# Design review: a nanobody against PrtN

The target was the pyocin activator protein PrtN from Gammaproteobacteria.

Target sequence: MSAESSNAIDSEIPLGRLASIRARYGELLDLEQLADFYRYPSVHAVRKAHQRGTLPVKLHRFPRKTGFYAKAEDVAKSVDDMIDV

Starting nanobody, numbered sequentially along the chain: EVQLVESGGGLVQAGGSLRLSCAASGSTSNIILTGWYRQAPGKQRVVVASILSIGLIFYSNSVKGRFTISRDNAKNTVYLQMNSLKPEDTAVYYCWLVLAGMPKYWGQGTQVTVSS

The two are predicted to dock like this:
Amino acid sequence: MSAESSNAIDSEIPLGRLASIRARYGELLDLEQLADFYRYPSVHAVRKAHQRGTLPVKLHRFPRKTGFYAKAEDVAKSVDDMIDV
Amino acid sequence: EVQLVESGGGLVQAGGSLRLSCAASGSTSNIILTGWYRQAPGKQRVVVASILSIGLIFYSNSVKGRFTISRDNAKNTVYLQMNSLKPEDTAVYYCWLVLAGMPKYWGQGTQVTVSS
């Protein structure tokens, strides 16, 4: 993978979408971070979206972690899917 | 709901500049992603630029370095500053946005025509 130029207008290094999400949130996003990313008003709203099947990403449980998480790679893909339509 | 109104299109000579505006009204606090598509005659609608609510920006390769997307959150308005315009940029430009759990909303489009 080639290095990208750092001369983007907002002075942000032009990372790929996944790399940018990882830099901000890490590899896994908890429900509070998903609410922040997708602009849900609360964790409860994220849970409701999940129950209704309208949350753009899958939720997982992981060993030695409490609660549900989404993978940063799936969050990045969800944005790509929003753009393609 | 959300209403989108584009403005700023028109006729401009090659090398010139235009600034497109897209004002959003209604329930705008939940916008995840907004941006601009364009559709040239007989072509498919393609993405030009997009901006996430968290500030991440994407440009298509054909406009990088010439176009700048920005947001004014106080006015709920997204802008596309288009510099160094070429005849190939001639298209209808559509503003669009996505809210969580909702289909994509589109503006009516604004014509940009770049003459030699």
């Amino acid at each position: 993978m080639s290095a990208e130029s750092s001369n983007a207008i907002d002075s942000e290094i032009p990372l790929g979408r996944l790399a940018s999400i990882r830099a901000r949130y890490g590899e896994l996003l908890d429900l509070e971070q998903l609410a922040d990313f997708y602009r849900y008003p609360s964790v409860h709203a994220v849970r409701k979206a999940h129950q209704r099947g309208t949350l753009p990403v899958k939720l997982h449980r992981f060993p030695r972690k409490t609660g549900f998480y989404a993978k940063a790679e799936d969050v990045a893909k969800s944005v790509d899917d929003m753009i393609d339509v | 709901e959300v209403q989108l109104v584009e403005s700023g299109g028109g006729l401009v000579q090659a090398g010139g500049s235009l600034r497109l505006s897209c004002a959003a009204s209604g329930s705008t606090s939940n916008i995840i992603l907004t941006g601009w598509y364009r559709q040239a005659p007989g072509k498919q609608r393609v993405v030009v630029a997009s901006i996430l609510s968290i500030g991440l920006i994407f440009y298509s390769n054909s406009v990088k370095g010439r176009f700048t997307i920005s947001r004014d959150n106080a006015k709920n308005t997204v802008y596309l500053q288009m510099n160094s315009l070429k005849p190939e940029d001639t298209a209808v430009y559509y503003c669009w946005l996505v809210l969580a759990g909702m289909p994509k909303y589109w503006g009516q489009g604004t014509q940009v025509t770049v003459s030699s």

All structures and effects on binding described here were computed predictions, not measurements.

## CDR3 at the target's Met82

In trial 1, V98I in CDR3 was predicted to be harmful. Both valine and isoleucine rested against the target's Met82, so the extra carbon found no new partner and may have crowded the site. The starting design remained the reference.

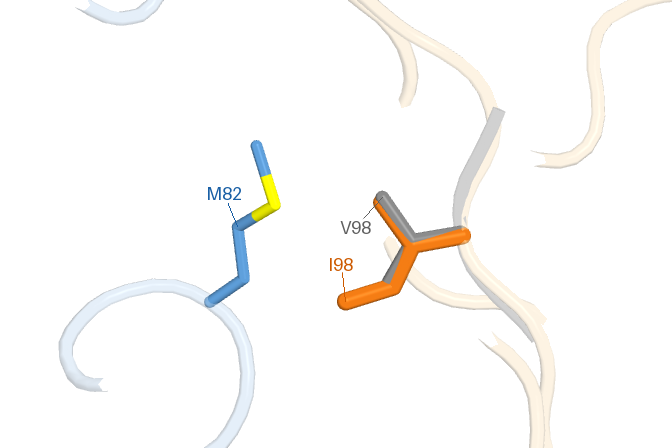
V98I is shown beside Met82, with the old side chain gray, the new one orange and target residues blue. These views use one predicted model apiece and draw its polar contacts as dashes; some don't hold up in repeat predictions, and the text doesn't count them.

## CDR2 along the target's helices

Trial 2, I54V+L56I, came out ahead in the prediction. Ile54 had leaned on the target's Arg24 and Phe37; valine kept Phe37, reached Asp36 and hydrogen-bonded to Arg24 through its own backbone. Ile56 added the target's Ile21 to leucine's contact with Ser20. These gains apparently outweighed the loss of the binder's Leu33 and Ala100 contacts with Met82 and Tyr40, respectively. Neither replacement could be credited alone, and both entered the reference.

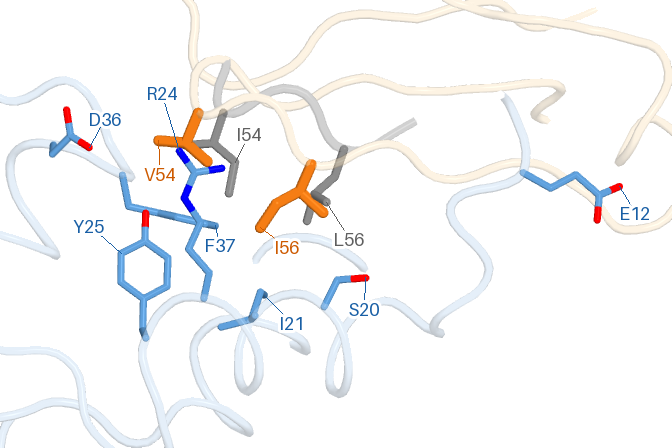
I54V+L56I is shown with the target's Ser20, Ile21, Arg24, Asp36 and Phe37.

F58S, in trial 3, was computed to be favorable and was carried forward. Phenylalanine had lain against the target's Arg17, which serine only grazed, while the binder's Leu33 regained Met82. Removing the ring may have let the surfaces settle together.

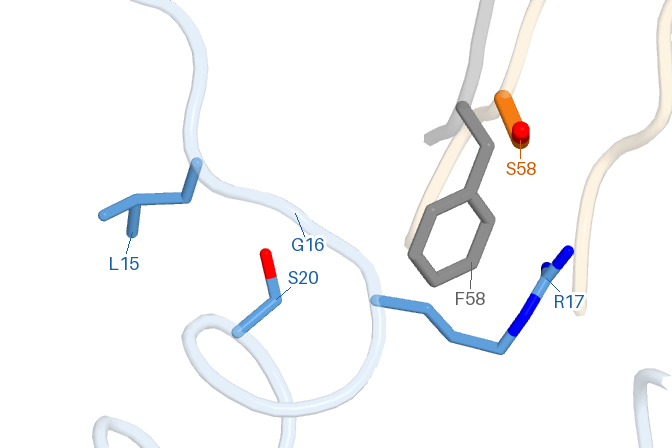
F58S is shown near the target's Leu15, Gly16, Arg17 and Ser20.

Trial 4 introduced S53A, which ranked higher and was also kept. Alanine touched the target's loop residue Arg39 just as serine had, so the contacts did not explain the gain.

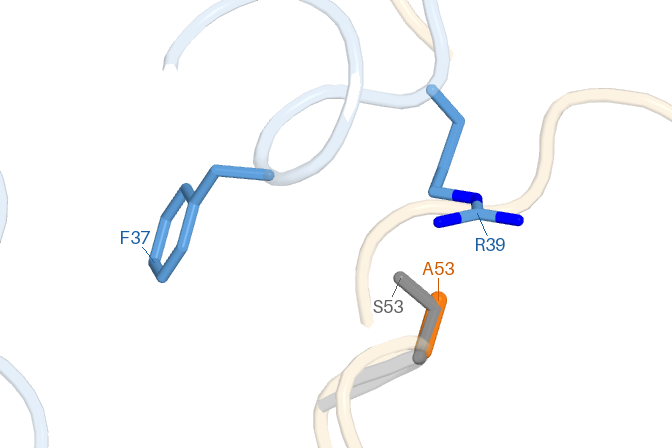
S53A is shown with the target's Phe37 and Arg39.

In trial 5, L52M was expected to reduce affinity and was dropped. Methionine met the same target residues as leucine, Phe37 and Val79. The binder's Val54 gained packing on Arg24, but its Leu33 lost Val79. A flexible, unbranched chain may have fitted this hydrophobic patch less snugly.

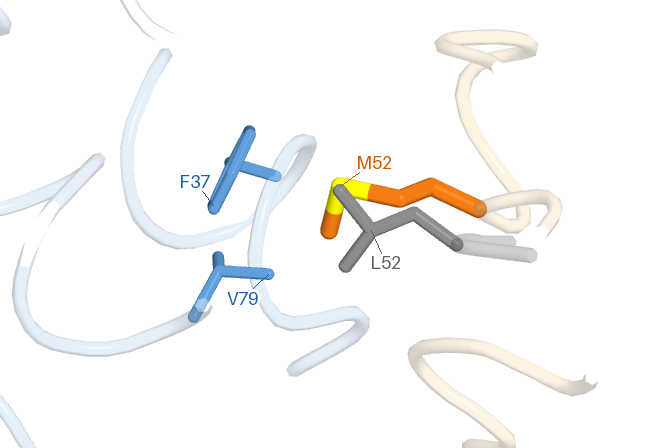
L52M is shown against the target's Phe37 and Val79.

## CDR1 and CDR3 around the target's Met82 and Tyr40

Trial 6 applied V98I to the updated reference, and it ranked lower. The side chain still touched only the target's Met82, but the pose shifted: the binder's Ser50 gained a hydrogen bond to Arg17, while its Leu33 lost Met82. This again suggested crowding.

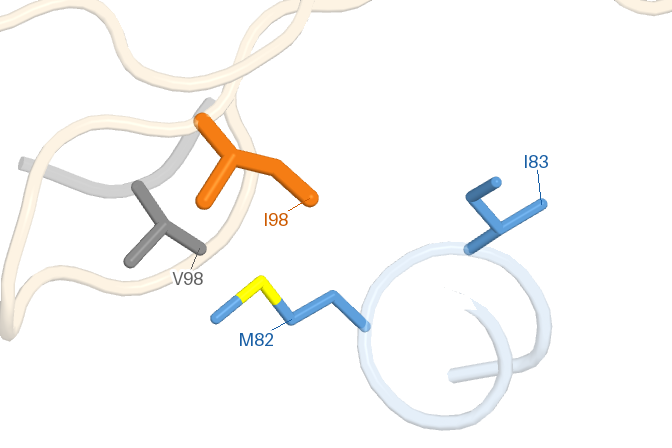
V98I is shown with the target's Met82 and Ile83.

L33I+V98I came out behind in the prediction for trial 7. In CDR1, Leu33 had spanned the target's Val79, Met82 and Ile83, whereas isoleucine reached only Ile83. Position 98 stayed on Met82. The thinner packing may have hurt, although V98I had already been unfavorable alone. Neither was kept.

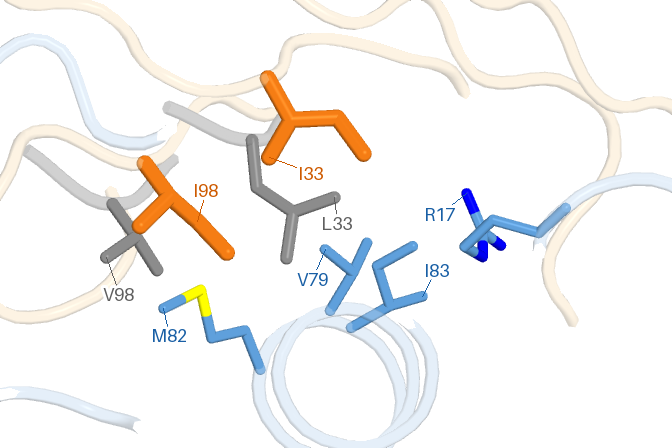
L33I+V98I is shown with the target's Arg17, Val79, Met82 and Ile83.

Trial 8 tested A100I in CDR3, which was predicted to be harmless. Alanine had touched the target's Tyr40, and isoleucine extended to Tyr38 and Pro56 as well. The broader hydrophobic contact brought no clear advantage, so alanine stayed.

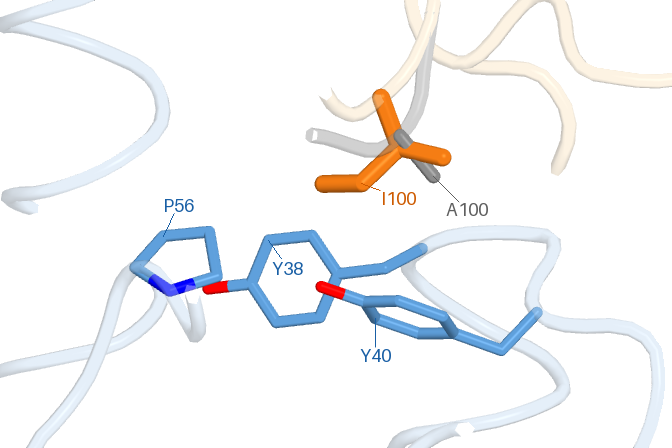
A100I is shown among the target's Tyr38, Tyr40 and Pro56.

With I32L in CDR1, trial 9 ranked about level and left the reference unchanged. Leucine retained the target's Tyr38 and Met82 and added Phe37. The binder's Val54 traded packing on Asp36 for Arg24, its Ile56 reached Arg17, and its Lys104 lost a hydrogen bond to the Ile83 backbone. Gains and losses seemed to cancel.

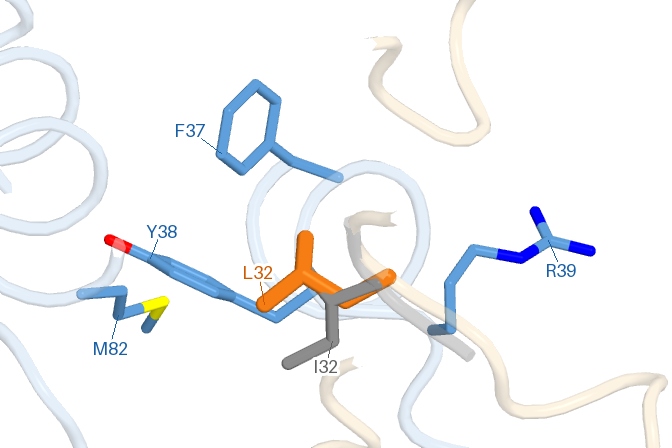
I32L is shown with the target's Phe37, Tyr38, Arg39 and Met82.

V98L, in trial 10, was computed to be strongly unfavorable. Leucine still met the target's Met82, but the binder's Leu33 lost that residue and its Ala100 lost Tyr40. Branching farther from the backbone may have pushed these neighbors away, and valine was retained.

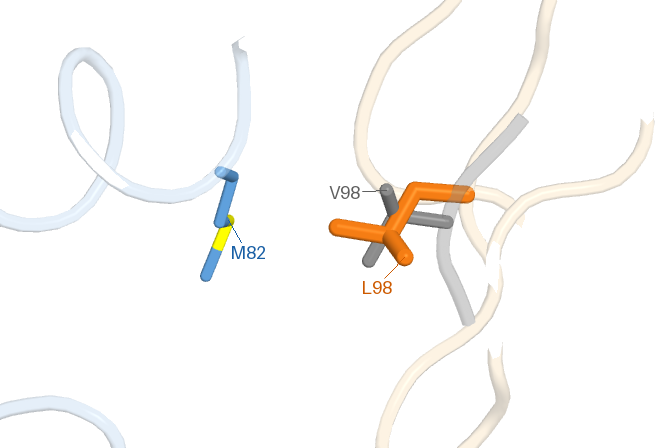
V98L is shown beside the target's Met82.

## The loops at the target's Phe37 and Tyr40

Trial 11, V54W+G101N, fell far behind in the prediction. Tryptophan lay on the target's Ile21, Arg24 and Phe37, but valine's backbone hydrogen bond to Arg24 and its Asp36 contact disappeared, and the binder's Ile56 lost Ile21. In CDR3, Gly101 had only brushed the target's Tyr40; asparagine packed against and hydrogen-bonded to both Tyr40 and the target's Thr54. The bulky ring may have displaced CDR2, but the two effects could not be separated, and both replacements were discarded.

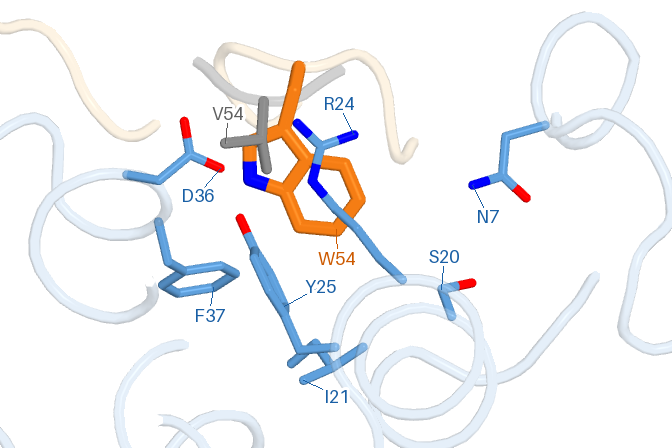
V54W is shown with the target's Ile21, Arg24, Asp36 and Phe37.

In trial 12, L52W was predicted to be very harmful and was rejected. Leucine's packing on the target's Phe37 and Val79 gave way to a complex that could not be placed reliably. Tryptophan was probably too large for the site.

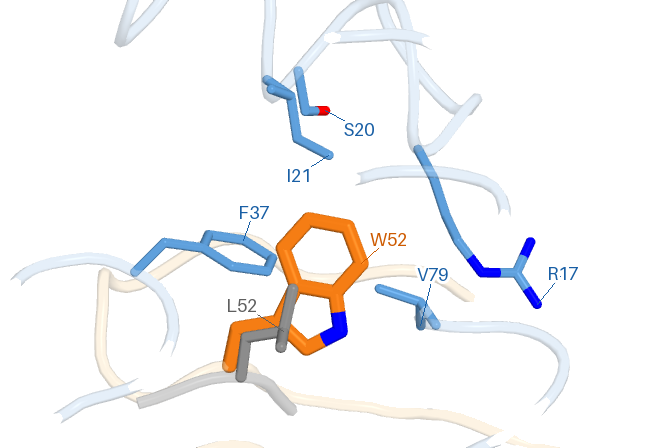
L52W is shown with the target's Arg17, Ser20, Ile21, Phe37 and Val79.

L52G+V98I ranked far lower in trial 13 and was likewise set aside. No dependable binding arrangement emerged. Glycine removed the side chain that had covered the target's Phe37 and Val79, plausibly leaving a hydrophobic gap, though replacing Val98 beside Met82 may have contributed.

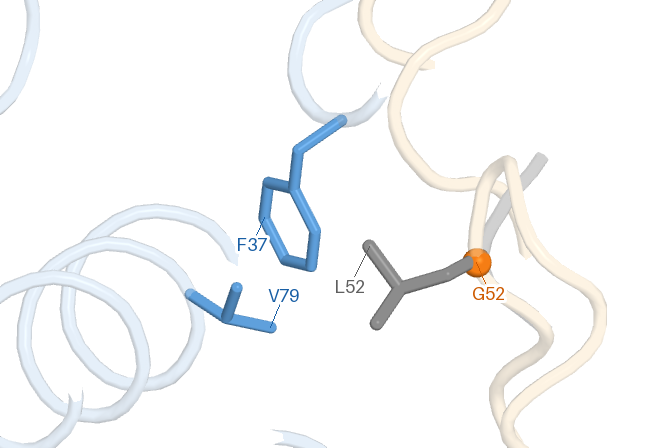
L52G is shown laid onto the earlier design's pose, beside the target's Phe37 and Val79.

## CDR3 and the framework at the target's Ile83

Trial 14, W96G in CDR3, was expected to enhance affinity and became the reference. Tryptophan had pressed against the target's Ile83, whereas glycine made no consistent contact. Instead, the binder's Ser50 reached Ile83, its framework Arg45 reached Val85, and its Ser58 hydrogen-bonded to Arg17. Its Leu33 lost Val79, and its Lys104 lost the hydrogen bond to the Ile83 backbone. Removing the ring may have let the target's C-terminal end sit closer to the framework.

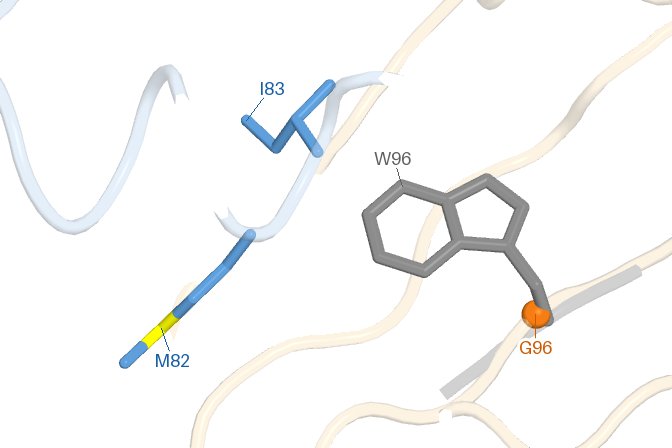
W96G is shown near the target's Met82 and Ile83.

## CDR2 at the target's Ile21 and Val79

I56T, in trial 15, was expected to reduce affinity sharply. Threonine kept the target's Ser20 but exchanged Ile21 for Arg17. The binder's Val54 now packed on Arg24 and lost its backbone hydrogen bond to it. A smaller, polar side chain seemed a poor partner for Ile21, and isoleucine stayed.

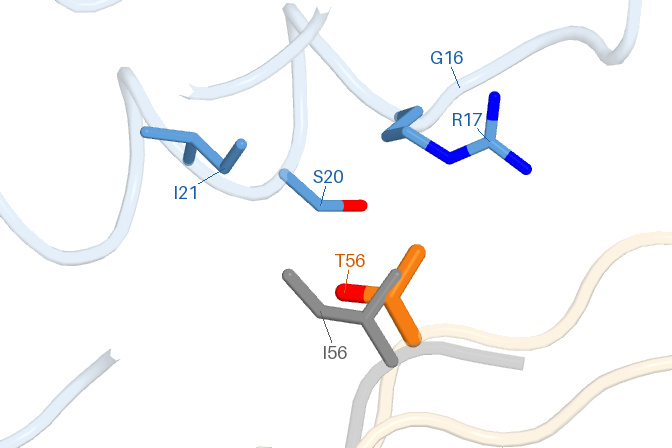
I56T is shown with the target's Gly16, Arg17, Ser20 and Ile21.

Trial 16 tried L52I, which was computed to be unfavorable and was not adopted. Isoleucine preserved the contacts with the target's Phe37 and Val79, and the binder's Val54 gained packing on Arg24. Contacts alone did not account for the decline; the site appeared to prefer leucine's particular shape.

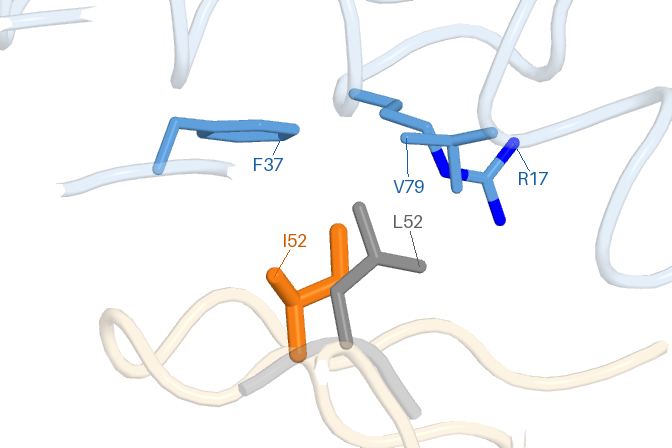
L52I is shown with the target's Arg17, Phe37 and Val79.

## CDR1 and CDR3 across the target's Tyr38 and Ile83

In trial 17, L33I+A100I was predicted to be harmless, and the reference stood. Ile33 added the target's Val79 to leucine's Met82 and Ile83, while Ile100 spread from Tyr40 to Tyr38, Pro56 and Met82. The binder's Tyr59 gained the target's Pro14, and its Ser50 lost Ile83. The wider coverage yielded no clear benefit.

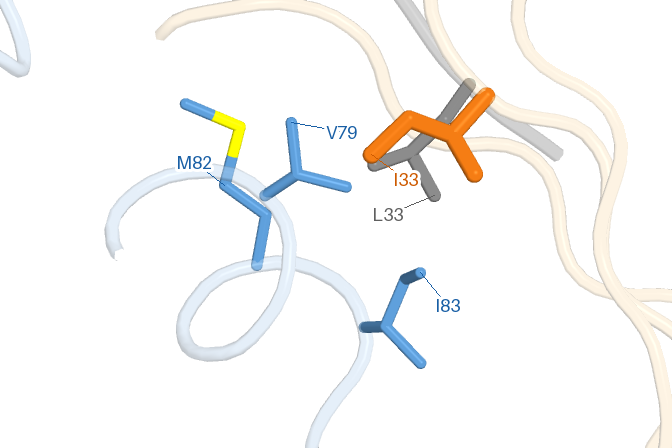
L33I is shown against the target's Val79, Met82 and Ile83.

A100I alone, in trial 18, came out about even in the prediction and was not kept. It again added the target's Tyr38 and Pro56 to Tyr40, but the binder's Leu33 lost Met82 and its Ser50 lost Ile83, perhaps offsetting the gain.

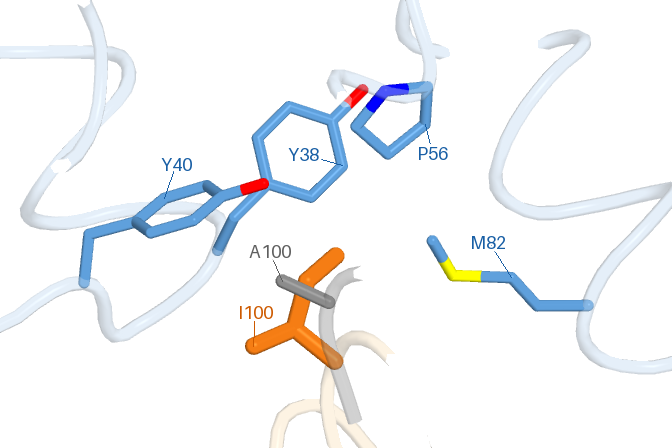
A100I is shown with the target's Tyr38, Tyr40, Pro56 and Met82.

Trial 19 revisited L33I+V98I, which ranked about the same as the reference and was not adopted. Ile33 added the target's Val79, Ile98 added Ile83 to Met82, and the binder's Lys104 also packed on Ile83. The binder's Arg45, Ser50 and Ala100 lost Val85, Ile83 and Tyr40, respectively. This pair had been unfavorable with Trp96 present, so Gly96 may have made room for it.

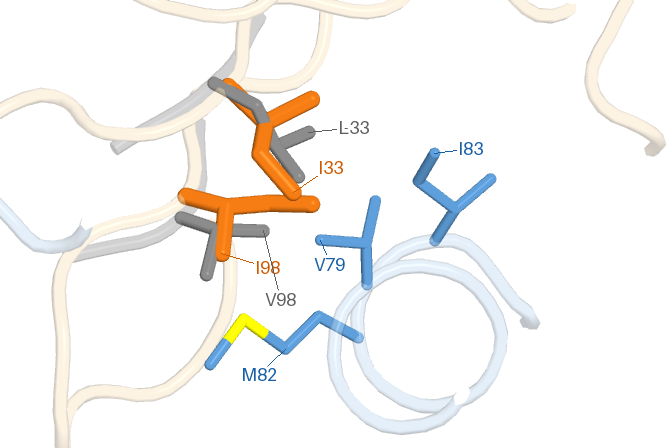
L33I+V98I is shown with the target's Val79, Met82 and Ile83.

## The resulting interface

The best design came from trial 14 and carried S53A+I54V+L56I+F58S+W96G. It ranked far higher than the start, with a confidently predicted interface.

Final sequence: EVQLVESGGGLVQAGGSLRLSCAASGSTSNIILTGWYRQAPGKQRVVVASILAVGIISYSNSVKGRFTISRDNAKNTVYLQMNSLKPEDTAVYYCGLVLAGMPKYWGQGTQVTVSS

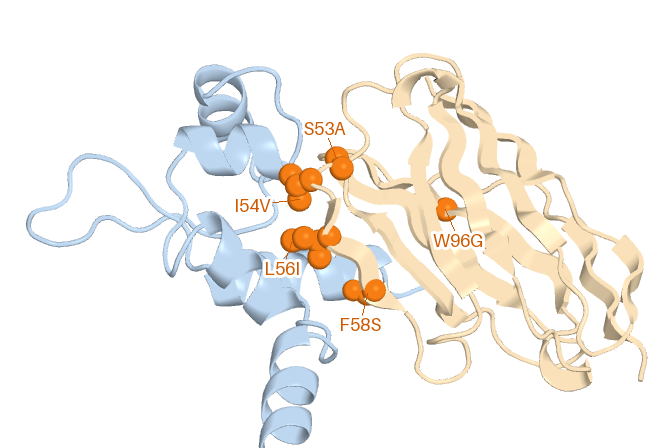
The whole final complex is shown with the target pale blue, the binder pale orange and side chains that differ from the start as orange spheres.

The predictions favored medium-sized aliphatic side chains against this target's helices. In CDR2, leucine at 52 suited the target's Phe37 and Val79 better than any alternative tried. Valine at 54, with its backbone bonded to Arg24, and isoleucine at 56, against Ile21, worked as a pair. The binder's Ile32, Leu33 and Val98 surrounded the target's Met82, with some tolerance for isomers at 32 and, alongside Gly96, at 33.

Smaller residues were favored nearby: alanine at 53 beside the target's Arg39, serine at 58 bonded to Arg17, and glycine at 96. Around the target's C-terminal end, the binder's framework Tyr37, Arg45 and Val47 supplied packing, while its Tyr37 bonded to the Ile83 backbone and its Lys104 to the backbone of Met82 and Asp84.

The predictions argued against replacing the binder's Leu52, putting polar threonine at 56, enlarging Val98 on its own, or combining tryptophan at 54 with asparagine at 101. Extra bulk at 100 was tolerated without benefit. Close fit appeared to matter more than touching additional target residues.